# Nanobody mutations against a beta/gamma crystallin domain

The target is a beta/gamma crystallin 'Greek key' domain-containing protein from Bacillales, and the sequence used may be just one domain of it.

Target sequence: MIYNHLGYDLDVRASVNTFYEHINGDGHKYTLLSGESQEYVGDWWNDRISSVRVGPKTLVILFEHRGFKGRIKYLENLGDTPQLFNIHQGWSNDKISSIVTYRLC

Starting nanobody: QVQLQESGGGLVQPGGSLRLSCAASGFTISDYFMSWVRQAPGEGREWVSTISRRGGNTYYADSVKGRFTIARDNVKNTLYLLMDSLKSDDTAVYYCARADKYDYDVDYWGQGTQVTVSS

Co-folded model of the target and the binder:
């Protein structure tokens, strides 16, 4: 990189969403690329997710039950860097069973 | 006071079309994620479609993609679900839902409107 195109169109990092066992991005973790979904997060992760780092330009939709059913929480990151959301308060604490993610332009 | 009132349901034959409406009052729908959710007899509520704040992006469950269209009229403060190529599996009560601005949980639901797809 020798001039103003340094960071310009050179960020080829896929938009990655990270799901954590504990708040503040702690504990066991796994990832989904934006645009991927899970009809069921699996037996170990079911009811265990407490924070989510949402990748750039991504909407994550969290569901209480398998198959995108039950209560719904939206995590929206319109920015260019990952954003951490703690979901440990309210209905979503350790209640997530299915997930949808979408790339926002 | 936040209110959501669905309408437009009814009895329709397979392959038919319906347009559902959700009149919102007490808030501006373009400021919120708005969703359609449905509940078939004996089942839990199932997500159908979402439209993002400020009207940009729309999202659909795989079971309805290509057949249903979510839309918003900011002047009438009304959310729509345009349903085409209806199947018996689409029989359900359809609910309009709003996500809270601050924690993004769905915080308000309408009363629902019944859609029945039967010959």
């Amino acid at each position: 990189m020798i001039y103003n195109h340094l960071g310009y169109d050179l960020d080829v990092r896929a938009s990655v969403n990270t799901f954590y066992e504990h708040i503040n991005g702690d504990g066991h973790k796994y990832t989904l690329l934006s645009g991927e979904s899970q009809e069921y997060v699996g037996d170990w992760w079911n009811d265990r997710i407490s924070s989510v780092r949402v990748g750039p330009k991504t909407l994550v939709i969290l569901f209480e039950h398998r198959g995108f059913k039950g209560r719904i929480k939206y995590l929206e990151n319109l920015g260019d860097t990952p954003q951490l959301f703690n979901i440990h308060q309210g209905w979503s604490n350790d209640k997530i069973s299915s997930i949808v993610t979408y790339r926002l332009c | 006071q936040v209110q959501l009132q669905e309408s437009g349901g009814g009895l329709v034959q397979p392959g038919g079309s319906l347009r559902l409406s959700c009149a919102a009052s007490g808030f501006t729908i373009s400021d919120y994620f708005m969703s359609w959710v449905r509940q078939a007899p004996g089942e839990g509520r199932e997500w159908v479609s979402t439209i993002s704040r400020r009207g940009g992006n729309t999202y659909y469950a795989d079971s309805v993609k290509g057949r249903f269209t979510i839309a918003r009229d900011n002047v009438k403060n009304t959310l729509y679900l345009l349903m085409d190529s209806l199947k018996s599996d689409d029989t359900a009560v359809y609910y309009c839902a709003r996500a809270d601005k601050y924690d993004y949980d769905v915080d308000y639901w309408g009363q629902g409107t019944q859609v029945t797809v039967s010959s």

The site spans target strands carrying Leu59, Ile72, Lys73, Tyr74, Glu76 and Tyr102, along with loops that include Lys69, Trp91 and Leu104. Residues are numbered sequentially along each chain, not by an antibody scheme.

All structures and effects on binding are computed, so treat them as plausible estimates rather than measurements. Each candidate is built on and compared with the reference, the best design so far, which is initially the starting nanobody. Mutations are always in the binder.

## Aspartate in place of Tyr102, leucine in place of Val106

Both mutations lie in CDR3. The binder's Tyr102 has no steady target contact, while Val106 rests against target Ile72 and shares a backbone hydrogen bond with it.

The candidate ranks lower and is dropped. It has no reliable pose, so either mutation could be responsible, although leucine may crowd the paired backbones.

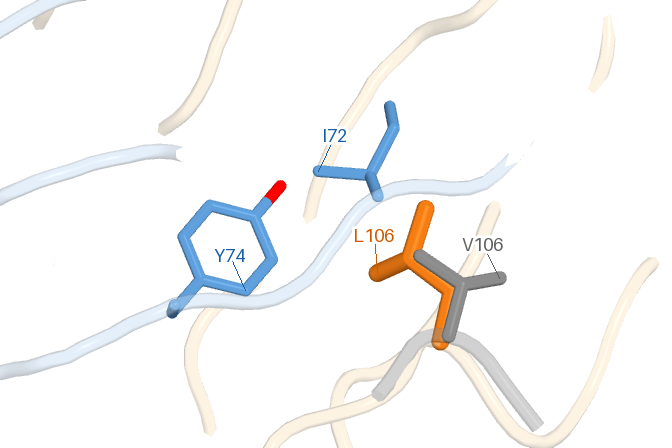
Leucine (orange) in place of Val106 (gray), with target Ile72 and Tyr74 (blue). Dashes in these pictures mark polar contacts in a single prediction; the text goes by what most predictions agree on, which may be fewer bonds.

## Tyrosine in place of Phe33, leucine in place of Asp105

Phe33 in CDR1 lies against target Leu59, Tyr74 and Glu76. Asp105 in CDR3 forms a salt bridge with target Lys73 and a hydrogen bond to target Trp91.

This pair is expected to reduce affinity, and the reference stands. The new contacts are uncertain, but leucine can make neither of aspartate's polar interactions, which may contribute.

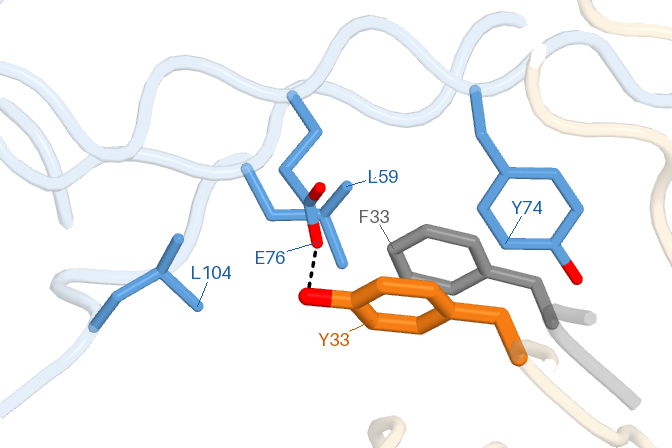
Tyrosine in place of Phe33, with target Leu59, Tyr74, Glu76 and Leu104.

## Tryptophan in place of Tyr59, methionine in place of Ala99

Tyr59 in CDR2 touches target Leu59, Tyr102 and Leu104, and Ala99 in CDR3 meets target Tyr74.

The result is a poorer predicted binder and is set aside. No dependable pose emerges. Both side chains grow, so crowding at either position is plausible.

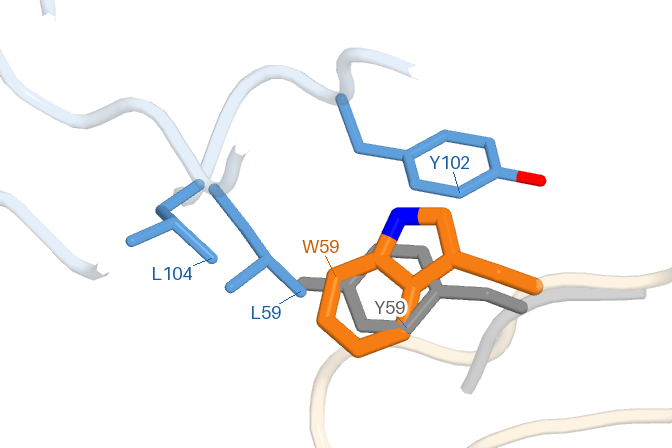
Tryptophan in place of Tyr59, with target Leu59, Tyr102 and Leu104.

## Aspartate in place of Phe33

A short acid replaces the CDR1 ring that covers target Leu59, Tyr74 and Glu76.

The candidate scores below the reference and cannot be placed with confidence. Aspartate probably gives up nonpolar packing while bringing a negative charge near the target's Glu76.

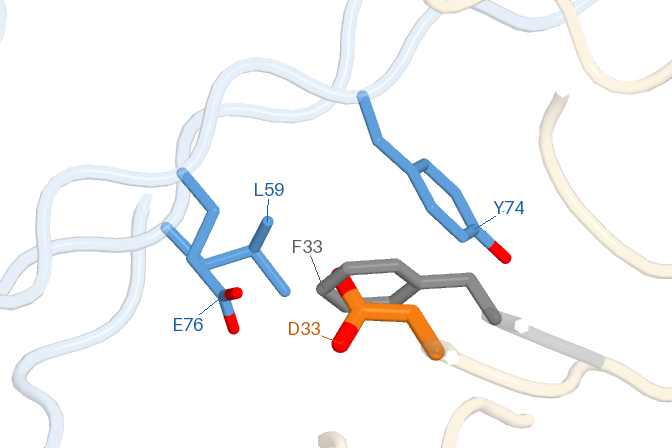
Aspartate in place of Phe33, with target Leu59, Tyr74 and Glu76.

## Alanine in place of Arg53

Arg53 in CDR2 forms a salt bridge with target Glu76.

Predicted affinity is about unchanged, and arginine stays. Alanine makes no steady contact, suggesting that the bridge adds little. Charge pairs often barely repay the cost of shedding their surrounding water.

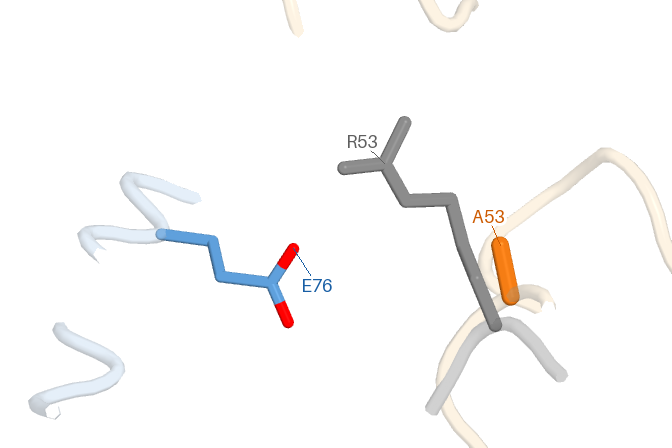
Alanine in place of Arg53, with target Glu76.

## Asparagine in place of Arg54

The next CDR2 residue, Arg54, has no lasting contact with the target.

This candidate ranks about level with the reference, which is retained. Asparagine finds no partner either, so the position probably matters little to the interface.

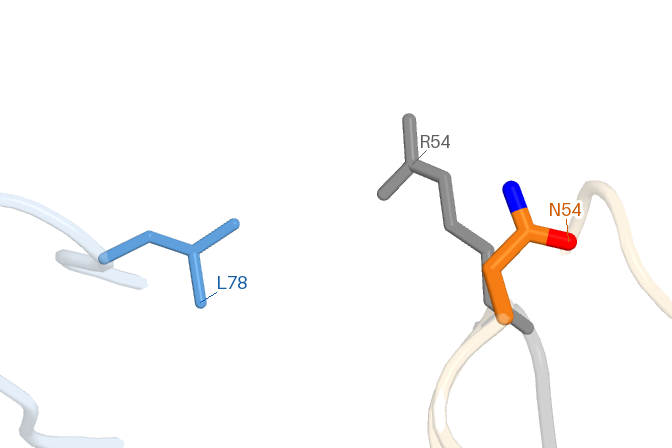
Asparagine in place of Arg54, with target Leu78.

## Valine in place of Ala99

The mutation enlarges the small CDR3 side chain that touches target Tyr74.

The ranking hardly moves, so alanine remains. Valine still meets that tyrosine, but the backbone hydrogen bond between binder Val106 and target Ile72 disappears. Any benefit of extra bulk may be offset by a shift in the loop.

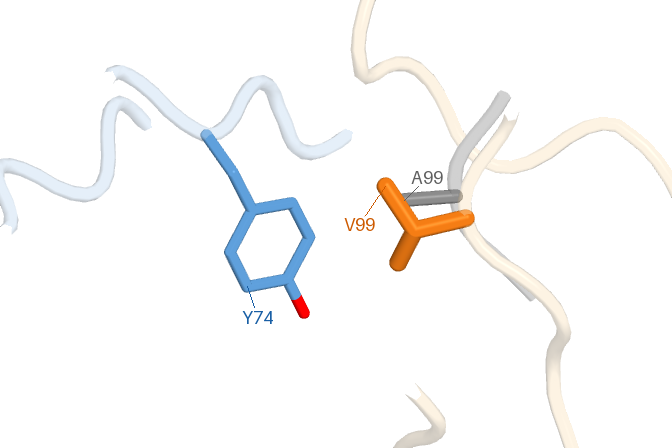
Valine in place of Ala99, with target Tyr74.

## Serine in place of Asp105, leucine in place of Val106

In the reference, Asp105 engages target Lys73 and Trp91, and Val106 pairs with target Ile72.

The modelled interface deteriorates, and neither mutation is kept. The pose is uncertain. Loss of the negative charge is one possible cause, and leucine's larger size is another.

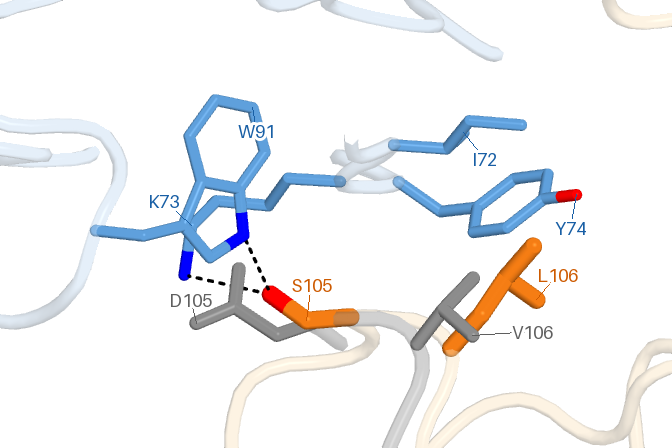
Serine in place of Asp105 and leucine in place of Val106, with target Ile72, Lys73, Tyr74 and Trp91.

## Asparagine in place of Phe33, tyrosine in place of Asp105

These mutations replace the ring lying on target Leu59, Tyr74 and Glu76, and the acid bonded to target Lys73 and Trp91.

The candidate ranks far lower and is discarded. No trustworthy arrangement is predicted. Losing a nonpolar patch and a salt bridge together may explain the size of the drop.

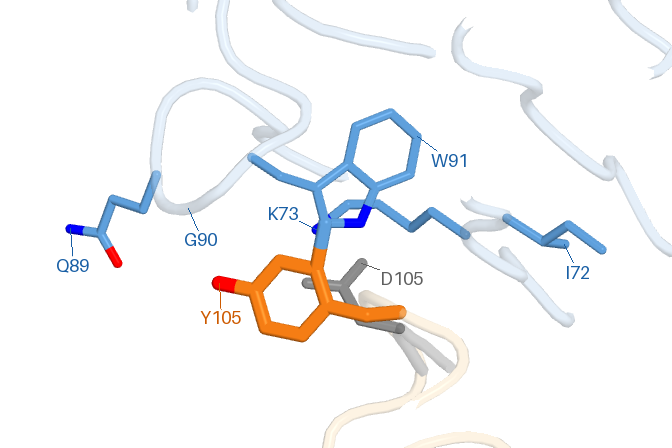
Tyrosine in place of Asp105, with target Lys73, Trp91 and nearby residues.

## Serine in place of Gly55, threonine in place of Asp103, glutamate in place of Asp105

Gly55 in CDR2 has no steady target contact. In CDR3, the backbone of Asp103 hydrogen-bonds to target Lys73, while Asp105 bridges to that lysine and bonds to target Trp91.

Together the mutations are expected to enhance affinity greatly, and this candidate becomes the reference. Ser55 makes no steady contact, and Thr103 keeps the backbone bond. Glu105 retains the salt bridge and now packs against target Lys73 and Trp91, though without the hydrogen bond to the latter. Its extra methylene plausibly improves the fit, but no mutation is tested alone.

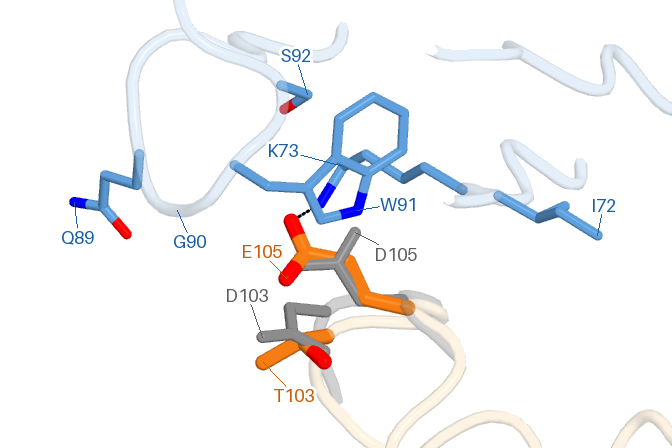
Glutamate in place of Asp105 and threonine in place of Asp103, with target Lys73, Trp91 and nearby residues.

## Arginine in place of Glu105, leucine in place of Val106

Glu105 lies against target Lys73 and Trp91 and pairs with the lysine's charge, while Val106 contacts target Ile72.

This is a far poorer predicted binder, so the reference holds. Its placement is unresolved, but arginine would likely repel the lysine. Leucine at 106 has now appeared in three lower-ranked candidates, always with another mutation, so its own effect is unknown.

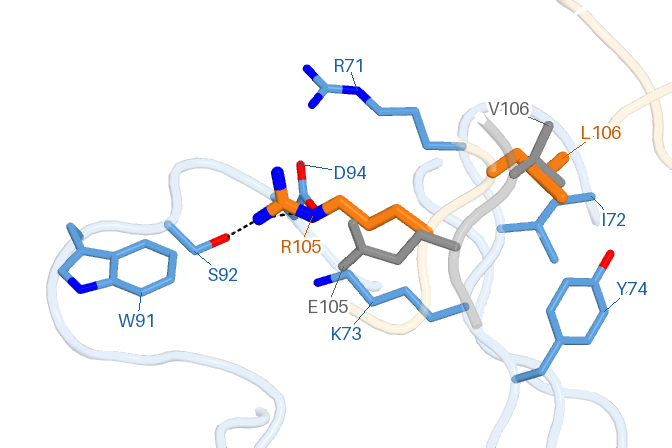
Arginine in place of Glu105 and leucine in place of Val106, with target Ile72, Lys73, Trp91 and nearby residues.

## Glycine in place of Ser35, aspartate in place of Thr103

Ser35 in CDR1 hydrogen-bonds to target Tyr74. Thr103, which here reverts to the starting residue, bonds through its backbone to target Lys73.

The modelled interface improves, and both mutations enter the reference. Gly35 has no steady target contact, while Asp103 preserves the backbone bond. These contacts do not explain the gain, though extra room near the tyrosine or negative charge near the lysine might help.

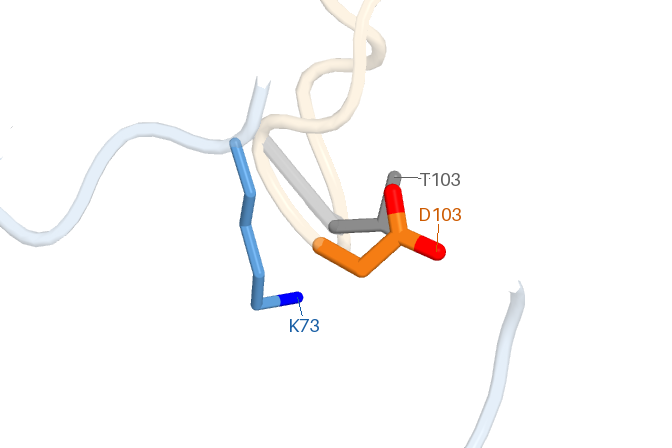
Aspartate in place of Thr103, with target Lys73.

## Valine in place of Phe33

A smaller, branched hydrophobic residue replaces the ring that meets target Leu59, Tyr74 and Glu76.

The candidate scores far below the reference and yields no convincing pose. Since aspartate alone also ranks lower here, the position probably needs phenylalanine's broad, flat surface as well as its nonpolar character.

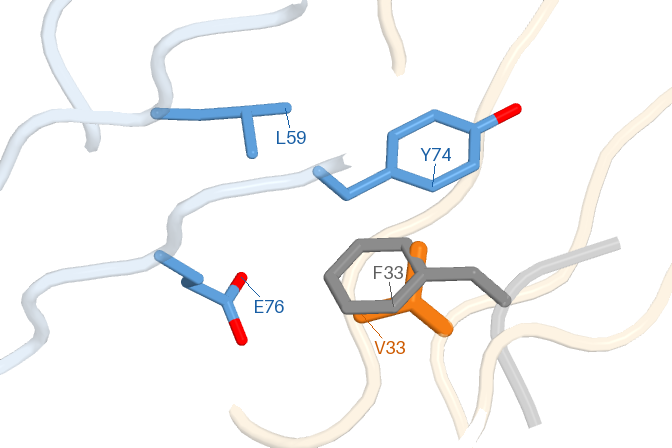
Valine in place of Phe33, with target Leu59, Tyr74 and Glu76.

## Valine in place of Tyr59, tryptophan in place of Asp103, tyrosine in place of Glu105

Tyr59 covers target Leu59, Tyr102 and Leu104. Asp103 and Glu105 both engage target Lys73, and in this reference Glu105 also touches and hydrogen-bonds to target Trp91.

The combination is expected to reduce affinity and is not adopted. Trp103 keeps the backbone bond, and Tyr105 keeps the packing without the polar interactions. Val59 reaches only target Tyr102, which loses its contacts with binder Trp47 and Tyr60. These losses apparently outweigh a new contact between binder Asn57 and target Leu104.

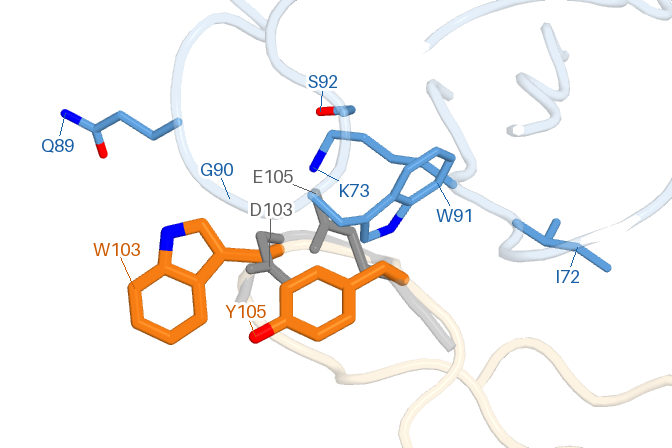
Tyrosine in place of Glu105 and tryptophan in place of Asp103, with target Lys73, Trp91 and nearby residues.

## Tryptophan in place of Tyr104

Tyr104 in CDR3 leans on target Tyr74, and their backbones share a hydrogen bond.

The candidate ranks about the same, leaving the reference as it is. Tryptophan reproduces both interactions, so its larger ring seems to add nothing useful.

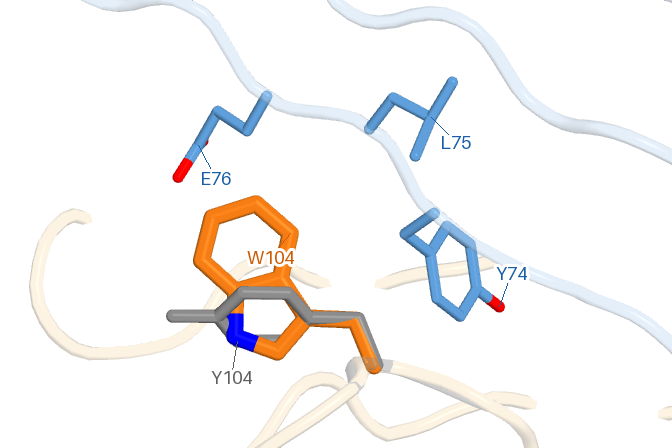
Tryptophan in place of Tyr104, with target Tyr74, Leu75 and Glu76.

## Valine in place of Phe33, histidine in place of Tyr59

Both original rings touch target Leu59. Phe33 also reaches target Tyr74 and Glu76, and Tyr59 reaches target Tyr102 and Leu104.

The modelled interface deteriorates sharply, and the pair is rejected. No contacts can be assigned reliably. Valine at 33 causes a large drop alone, so this says little about histidine.

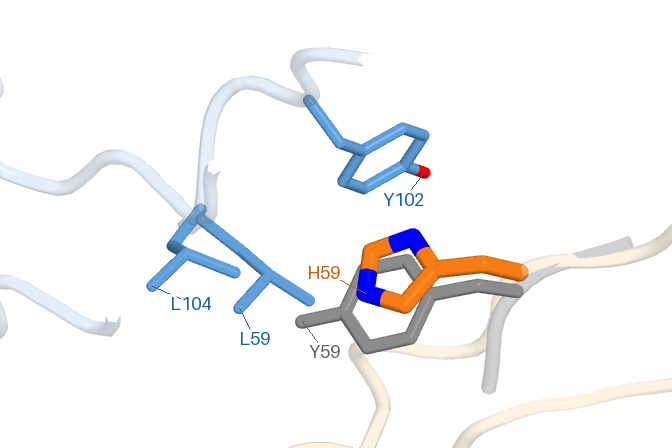
Histidine in place of Tyr59, with target Leu59, Tyr102 and Leu104.

## Glycine in place of Tyr104

This mutation removes the side chain of a residue that meets target Tyr74 through both ring and backbone.

The candidate ranks higher and becomes the reference. The ring contact goes, but the backbone bond survives, and binder Glu105 gains packing against target Gly90 and a hydrogen bond to the backbone of target Trp91. Glycine's flexibility may let its neighbour settle in a way that neither tyrosine nor tryptophan allows.

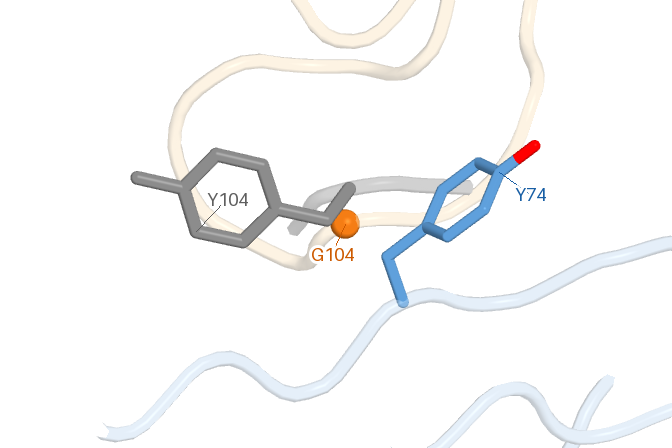
Glycine in place of Tyr104, with target Tyr74.

## The final design

The best design overall is a far better predicted binder than the start. It carries glycine in place of Ser35, serine in place of Gly55, glycine in place of Tyr104 and glutamate in place of Asp105.

Final nanobody: QVQLQESGGGLVQPGGSLRLSCAASGFTISDYFMGWVRQAPGEGREWVSTISRRSGNTYYADSVKGRFTIARDNVKNTLYLLMDSLKSDDTAVYYCARADKYDGEVDYWGQGTQVTVSS

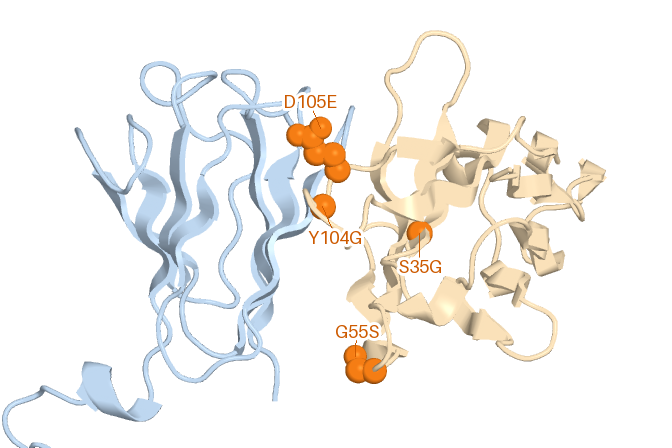
The final complex, with the target pale blue, the binder pale orange and side chains that differ from the start as orange spheres.

## What this target wants from a binder

The predictions favor aromatic side chains around target Leu59: phenylalanine at binder position 33 and, less certainly, tyrosine at 59. Binder Thr50 and Ala99 flank target Tyr74. The framework also takes part, though it is untested by mutation: Trp47 covers target Ile61, Phe63, Ile72 and Tyr102, and Glu43 pairs with target Lys69.

In CDR3, the favored arrangement bonds the backbones of residues 103, 104 and 106 to the target strand from Ile72 to Tyr74. Glycine suits position 104, beside a glutamate at 105 that reaches target Lys73 and the loop from Gly90 to Ser92. Support for binder Glu105, Gly35 and Asp103 comes only from combined mutations, and Ser55 may be incidental.

The predictions argue against small or acidic residues at binder position 33. They also disfavor combinations that remove the acid at 105, replace Tyr59 or put leucine at 106. Extra bulk alone at 99 or 104 brings no expected gain, and the arginines at 53 and 54 each appear replaceable.